The target is the cyclic-phosphate processing Receiver domain-containing protein from Xanthomonas phage XacN1.

Target sequence: MSRRLYVDDLRPCPEGWDVARNFHQAIVMLDSGEYDEVSLDHDIASFYGNKEMTGWDVLQYIIMRKLEGATVPAVVRVHSANPVGIVKMQQDIDKYF

Starting minibinder: QRRRRERRERRRKFLLIRFFRAFRRLERRRRSGDGSDADDDELLEEFELAYRALQRFEDEVEEEEAERRRRQ

The predicted pose of the binder on its target:
């Protein structure tokens, strides 16, 4: 059975999807290797020191895992309302997926 | 061209590994509460340096690709 992960700090998760509400939760869940699809919001309200971690950072984690040969979702999507963040993320998605 | 692509991919992988290793060290320390202020400052500095290095690499790649389009 395919599993789908929705990464979003606030929005209700679509029916049938699991949800990660921050950056740390997202990378822990992605490490399981059990997700076939992930949908990323850009702004996920995750702060570590002075650094805001975003959906772009989750995407970089997925890319790193893929380059290491780990099992990663075959489908990566963006559902953010942040148009600048979408462009940057989509460029990397197109390149690696 | 192929060797340039391979070097770029190896560099990206290295920068990503450095960045997320630094993140995991910082997150582990913050969750445990078991570090001194000096240790936390060192971990945060490495995290910020790794982040800036990754961002600089991404900016360089974007500029190189934009320049290629302008020449075509």
């Amino acid at each position: 059975m395919s599993r789908r992960l929705y990464v979003d700090d606030l929005r209700p998760c679509p029916e049938g999807w699991d949800v990660a509400r921050n950056f740390h939760q997202a990378i822990v869940m992605l490490d399981s290797g059990e997700y076939d699809e992930v949908s990323l919001d850009h702004d996920i309200a995750s702060f570590y020191g002075n650094k805001e971690m975003t959906g772009w950072d989750v995407l970089q984690y997925i890319i790193m895992r893929k380059l290491e040969g780990a099992t990663v979702p075959a489908v990566v999507r963006v559902h953010s309302a942040n148009p600048v963040g979408i462009v940057k993320m989509q460029q990397d998605i197109d390149k690696y997926f | 061209q192929r060797r340039r692509r391979e070097r770029r991919e190896r560099r990206r992988k290295f920068l990503l590994i450095r960045f997320f290793r630094a993140f995991r060290r910082l997150e582990r320390r913050r969750r445990s509460g078991d570090g001194s202020d000096a240790d936390d400052d060192e971990l945060l500095e490495e995290f910020e340096l790794a982040y800036r290095a990754l961002q600089r690499f991404e900016d360089e790649v974007e500029e190189e690709e934009a320049e290629r389009r302008r020449r075509q």

All structures and binding outcomes here are computed predictions, and none has been measured.

Problem: The starting design, our first template, has no reliably predicted position on the target, so its Phe23, in helix 1, has no known partners. What does F23A do?

Solution: The candidate ranks lower and is dropped. It too lacks a dependable pose, so contacts cannot explain the loss, though alanine does remove most of a hydrophobic side chain.

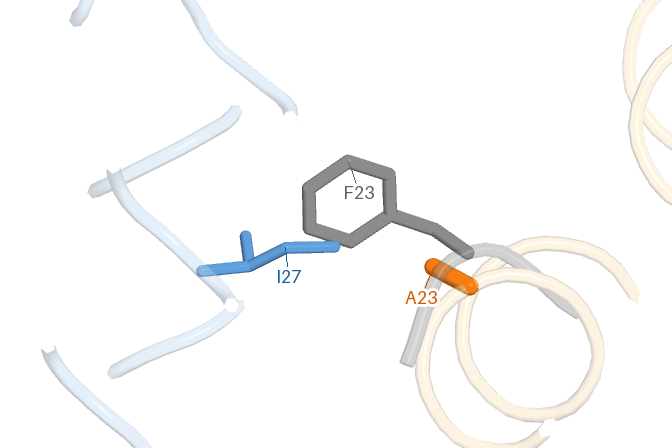
F23A near target Ile27, with the old binder overlaid on the new pose; close-ups show the old side chain gray, the new one orange and target residues blue. The close-ups each come from a single predicted structure, whose polar contacts are dashed; the text follows the consensus of the predictions, so the two can differ.

Problem: How does F23Q fare, putting a polar amide in place of the same binder ring?

Solution: This also ranks lower, and the template keeps Phe23. Placement remains uncertain. Since glutamine is longer than alanine yet also loses, the position may favor a large hydrophobic surface.

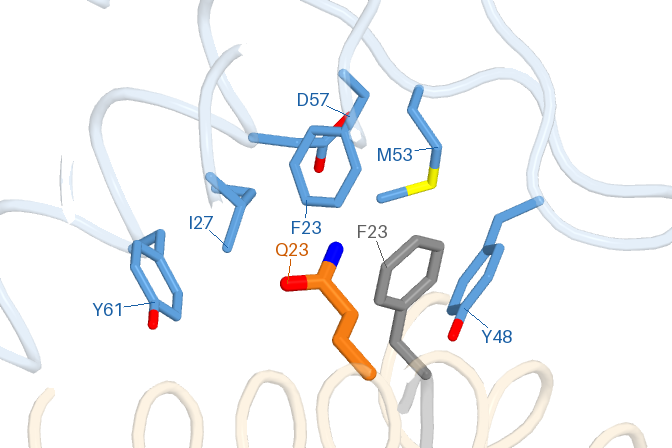
F23Q with target Phe23, Ile27, Tyr48 and Met53.

Problem: Binder Glu65, in helix 2, has no assignable contacts either. What follows from shortening it with E65D?

Solution: The rank is essentially unchanged, and Glu65 stays. The substitution preserves the charge and leaves the pose unresolved.

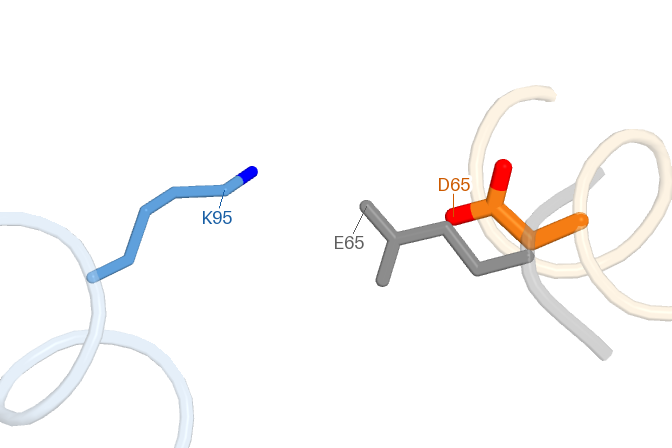
E65D with target Lys95.

Problem: E48N removes a negative charge from binder helix 2, again at a residue without known partners. How does it compare?

Solution: It ranks level with the template and is not kept. Removing this charge is not enough to settle the binder on the target.

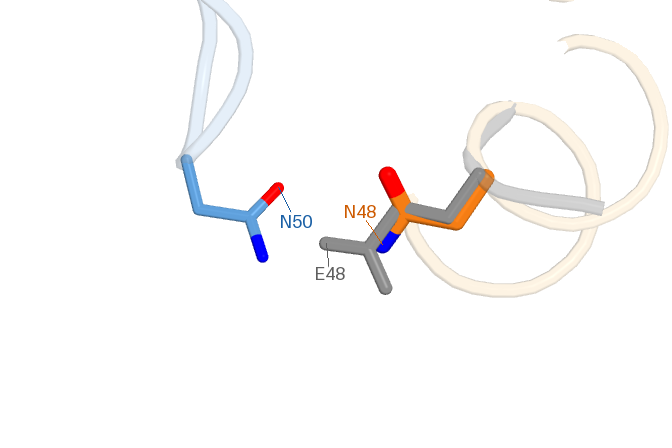
E48N with target Asn50.

Problem: Binder Phe23 still has no established contacts. What happens when F23W enlarges its ring?

Solution: The candidate ranks far higher and becomes the template. A credible pose appears, with Trp23 lying against target Phe23, His24, Ile27, Tyr48 and Met53 and hydrogen bonding to Tyr48. The broad indole probably fills this largely hydrophobic patch better than phenylalanine, alanine or glutamine, while its ring NH offers a hydrogen bond donor.

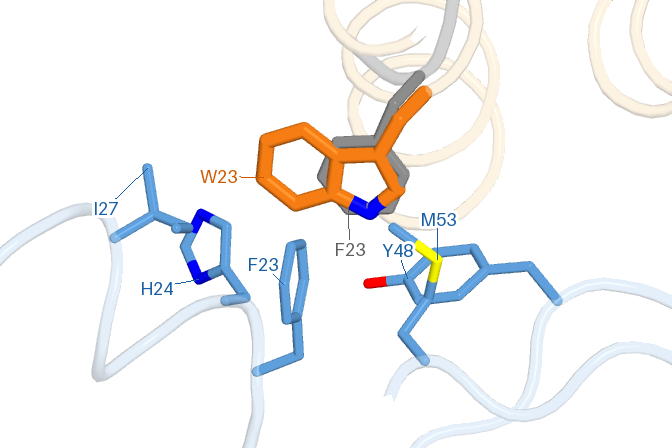
F23W with target Phe23, His24, Ile27, Tyr48 and Met53.

Problem: Binder Tyr51, in helix 2, rests against target Lys51. What is the effect of Y51D?

Solution: The rank holds steady, so the template is unchanged. Asp51 keeps the contact and adds a salt bridge to the lysine. Elsewhere, binder Glu62 pairs with target Lys88, binder Glu58 moves away from the like-charged target Asp92, and binder Leu54 leaves target Trp56. The electrostatic gains may be offset by lost packing.

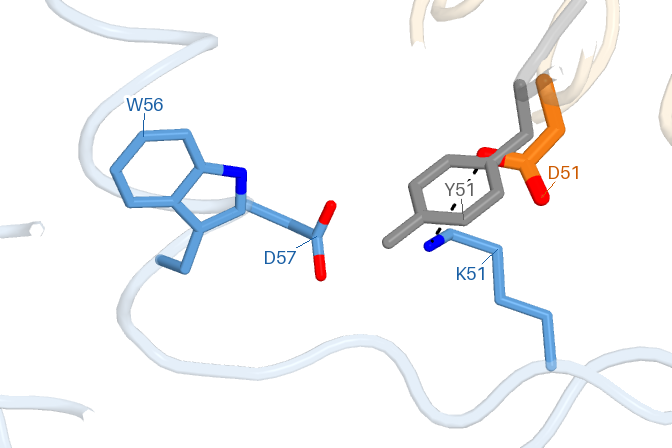
Y51D with target Lys51, Trp56 and Asp57.

Problem: In the binder, Glu9 forms a salt bridge with target Lys95 and hydrogen bonds to and touches Tyr96. Binder Phe20 meets target Phe23, Gln60, Tyr61 and Met64; binder Phe47 meets target Tyr48, Lys51 and Met53; and binder Tyr51 meets target Lys51. How does E9K/F20L/F47L/Y51W rank?

Solution: It ranks far lower and is discarded, with no trustworthy pose remaining. Shrinking both phenylalanines may loosen the hydrophobic contact, and Lys9 could repel target Lys95, but the substitutions cannot be judged separately.

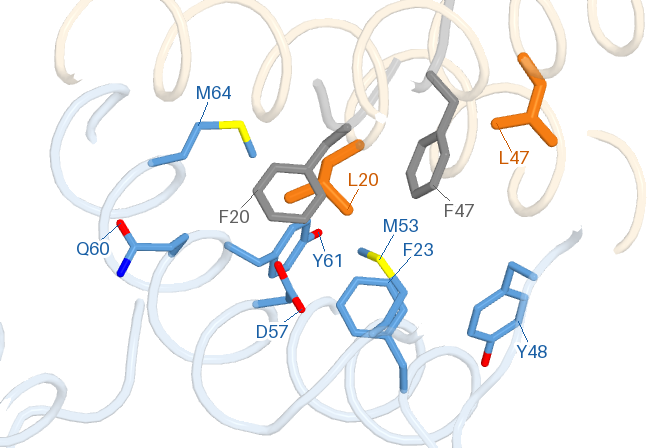
F20L and F47L with target Phe23, Tyr48, Met53, Tyr61 and Met64.

Problem: On binder helix 1, Glu6 has no lasting partner, Arg12 sits near the like-charged target Lys95, and Arg12 and Glu27 hydrogen bond to target Tyr96 and Tyr48, respectively. Glu27 also touches target His24, and binder Tyr51 still leans on target Lys51. What does E6R/R12K/E27D/Y51D bring?

Solution: This candidate ranks higher, and all four substitutions enter the template. Binder Lys12 touches target Tyr96, hydrogen bonds to Gln60 and forms a salt bridge with Asp92, no longer crowding Lys95. Binder Asp27 hydrogen bonds to both target His24 and Tyr48. Binder Asp51 pairs with target Lys51, while Arg6 finds no regular partner. Better polar matching at positions 12 and 27 is a plausible cause, since Y51D alone made no difference, but neither is tested alone.

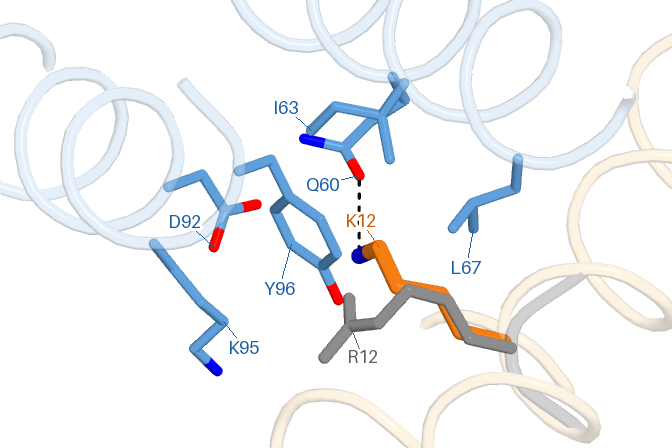
R12K with target Gln60, Asp92, Lys95 and Tyr96.

Problem: Binder Phe19, in helix 1, lies against target Lys51 and Met53. What does the smaller, polar side chain of F19T do?

Solution: The candidate ties with the template, which retains Phe19. Thr19 makes no persistent contact, and binder Phe47 loses target Tyr48. However, binder Leu44 and Gln55 now reach target Gly49 and Trp56, respectively. Binder Arg8 moves away from target Lys95, while binder Asp51 approaches the like-charged target Asp57. These adjustments may balance out, suggesting that this ring is dispensable.

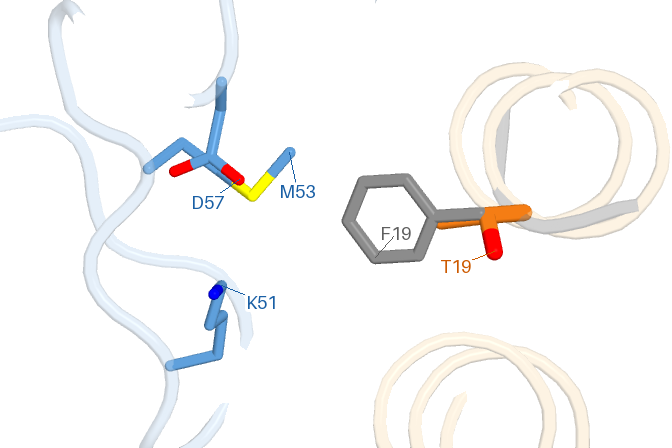
F19T with target Lys51, Met53 and Asp57.

Problem: Binder Glu65 now forms a salt bridge with target Lys95. What comes of reversing its charge with E65R?

Solution: There is no real change in rank, and Glu65 remains. Arg65 hydrogen bonds to target Gln91 and pairs with Asp92, but sits near the positive Lys95. With both charges on offer, this part of the target seems to accommodate either sign.

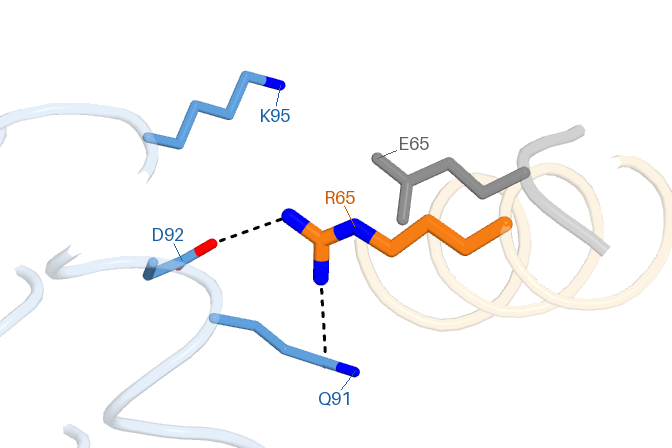
E65R with target Gln91, Asp92 and Lys95.

Problem: Binder Glu9 now touches target Leu67, and binder Ile17 touches target Met64 and Glu68. Binder Phe20 occupies its site by target Tyr61 and Met64, and binder Asp51 pairs with target Lys51. How does E9R/I17K/F20T/D51E compare?

Solution: Far lower is where it ranks, and it is set aside. The binder can no longer be placed with confidence. Putting lysine and threonine at positions 17 and 20 plausibly strips away the hydrophobic cover for target Met64, although the other substitutions may contribute.

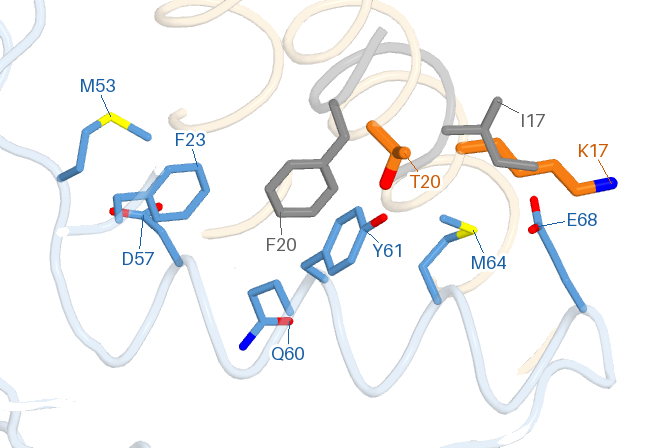
F20T and I17K with target Phe23, Tyr61, Met64 and Glu68.

Problem: Binder Arg5, near the start of helix 1, has no consistent contact with the target. What does R5Q change?

Solution: The two designs rank alike, so Arg5 stays. Gln5 only grazes target Lys95, and the position is probably too peripheral for its charge to matter much.

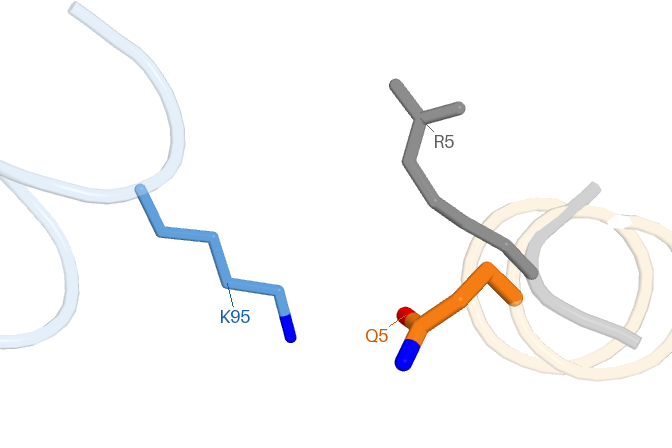
R5Q with target Lys95.

Problem: Along binder helix 1, Glu9 contacts target Leu67, Phe19 contacts target Lys51 and Met53, Phe20 contacts target Phe23, Gln60, Tyr61 and Met64, and Asp27 hydrogen bonds to target His24 and Tyr48. What is the result of E9D/F19I/F20Y/D27L?

Solution: The candidate ranks far lower, loses its defined pose and is not adopted. Leucine cannot make the hydrogen bonds of Asp27, and the hydroxyl of Tyr20 may fit poorly in the phenylalanine site. Each candidate that replaces Phe20 has fallen sharply, but each also replaces Glu9 and other residues, so the cause remains open.

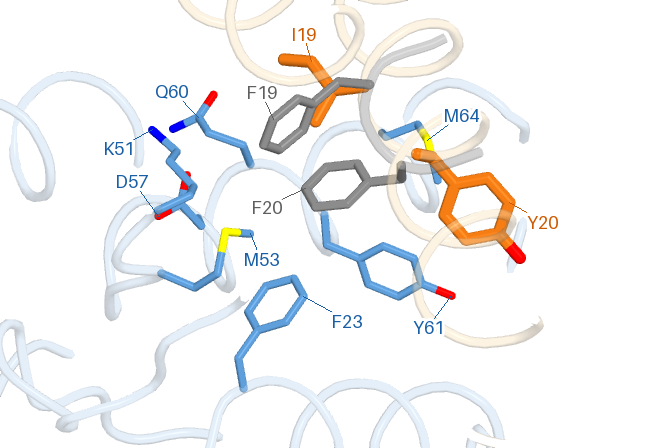
F20Y and F19I with target Phe23, Lys51, Met53, Tyr61 and Met64.

Problem: Binder Arg24, in helix 1, forms a salt bridge with target Asp31 and a hydrogen bond with Tyr61. How does R24K fare?

Solution: It ranks about the same, and the template keeps arginine. Lys24 preserves the hydrogen bond but loses the salt bridge, which therefore seems to contribute little to predicted binding.

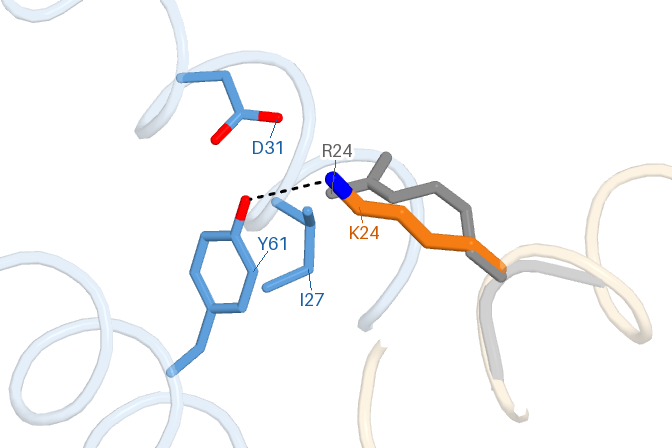
R24K with target Ile27, Asp31 and Tyr61.

Problem: Binder Lys12 engages target Gln60, Asp92 and Tyr96, and binder Ile17 touches target Met64 and Glu68. Binder Arg21 and Glu42 have no stable partners. Where does K12T/I17V/R21G/E42R stand?

Solution: It ranks far lower, leaving the template as it is. The pose shifts, and none of the new residues holds a contact. Binder Trp23 loses its hydrogen bond to target Tyr48, while binder Phe47 and Glu58 part from target Met53 and Trp56, respectively. Threonine may be too short to replace Lys12, and glycine may destabilize helix 1, but these are inferences from a combined change.

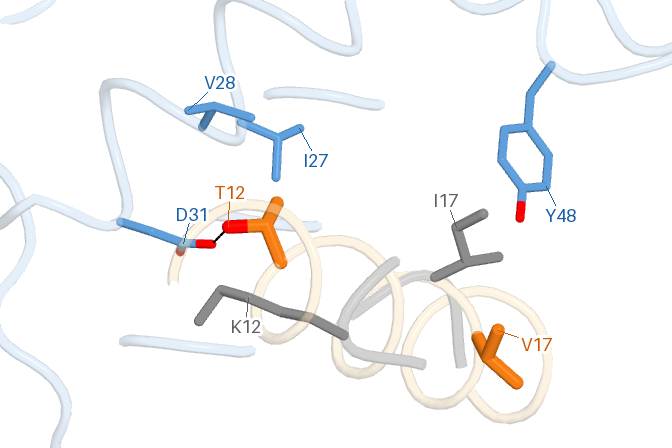
K12T and I17V, with the old binder overlaid on the new pose and target Ile27, Val28, Asp31 and Tyr48 drawn.

Problem: What does I17V do alone, trimming the binder side chain that meets target Met64 and Glu68?

Solution: The rank hardly moves, and Ile17 is retained. Val17 gives up target Glu68 but still touches Met64, apparently enough hydrophobic contact here. The previous candidate's fall therefore probably required its other substitutions.

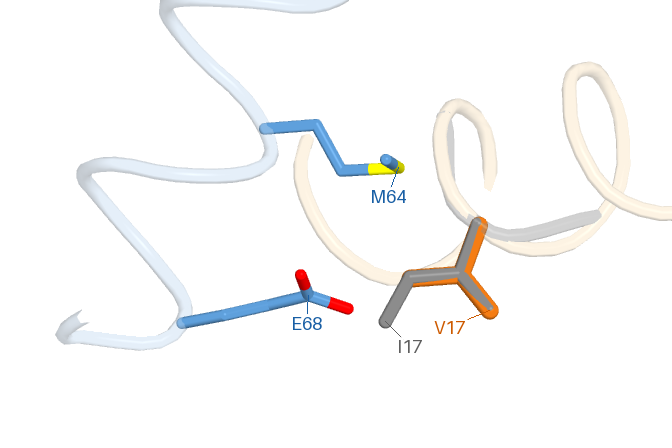
I17V with target Met64 and Glu68.

The best design overall carries E6R/R12K/F23W/E27D/Y51D. It ranks far higher than the start and has a confidently predicted interface.

Final sequence: QRRRRRRRERRKKFLLIRFFRAWRRLDRRRRSGDGSDADDDELLEEFELADRALQRFEDEVEEEEAERRRRQ

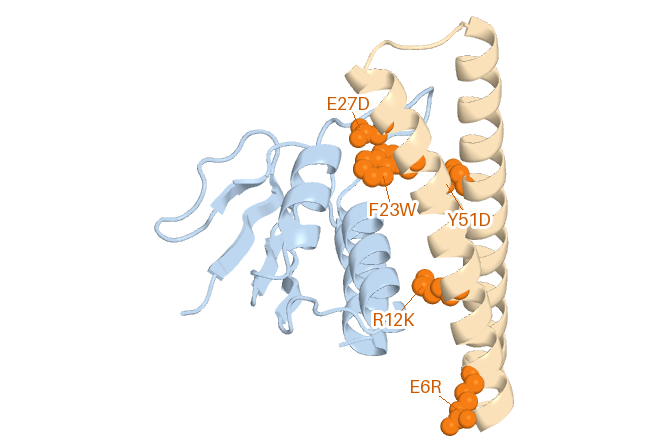
The final complex, with the target pale blue, the binder pale orange and side chains that differ from the start as orange spheres.

For this target, the predictions favor a helix with a large aromatic anchor. Tryptophan at binder position 23, against target Phe23, Ile27, Tyr48 and Met53, has the clearest support. Binder Leu16, Ile17 and Phe20 extend the hydrophobic face over target Met64, with valine tolerated at 17. From helix 2, Phe47 adds contact with target Tyr48, Lys51 and Met53.

Around this core, the favored design has matched polar partners: binder Lys12 for target Gln60 and Asp92, and binder Asp27 for target His24 and Tyr48, though their support comes from combined substitutions. Binder positions 5, 19, 24, 51 and 65 tolerate the single changes tried, and gaining or losing a salt bridge need not alter the rank.

The predictions argue against alanine or glutamine at binder position 23 and against replacing several contact residues at once in ways that shed hydrophobic surface or polar partners. Keeping binder Phe20 and Glu9 is the cautious choice, although neither is shown to be essential by itself.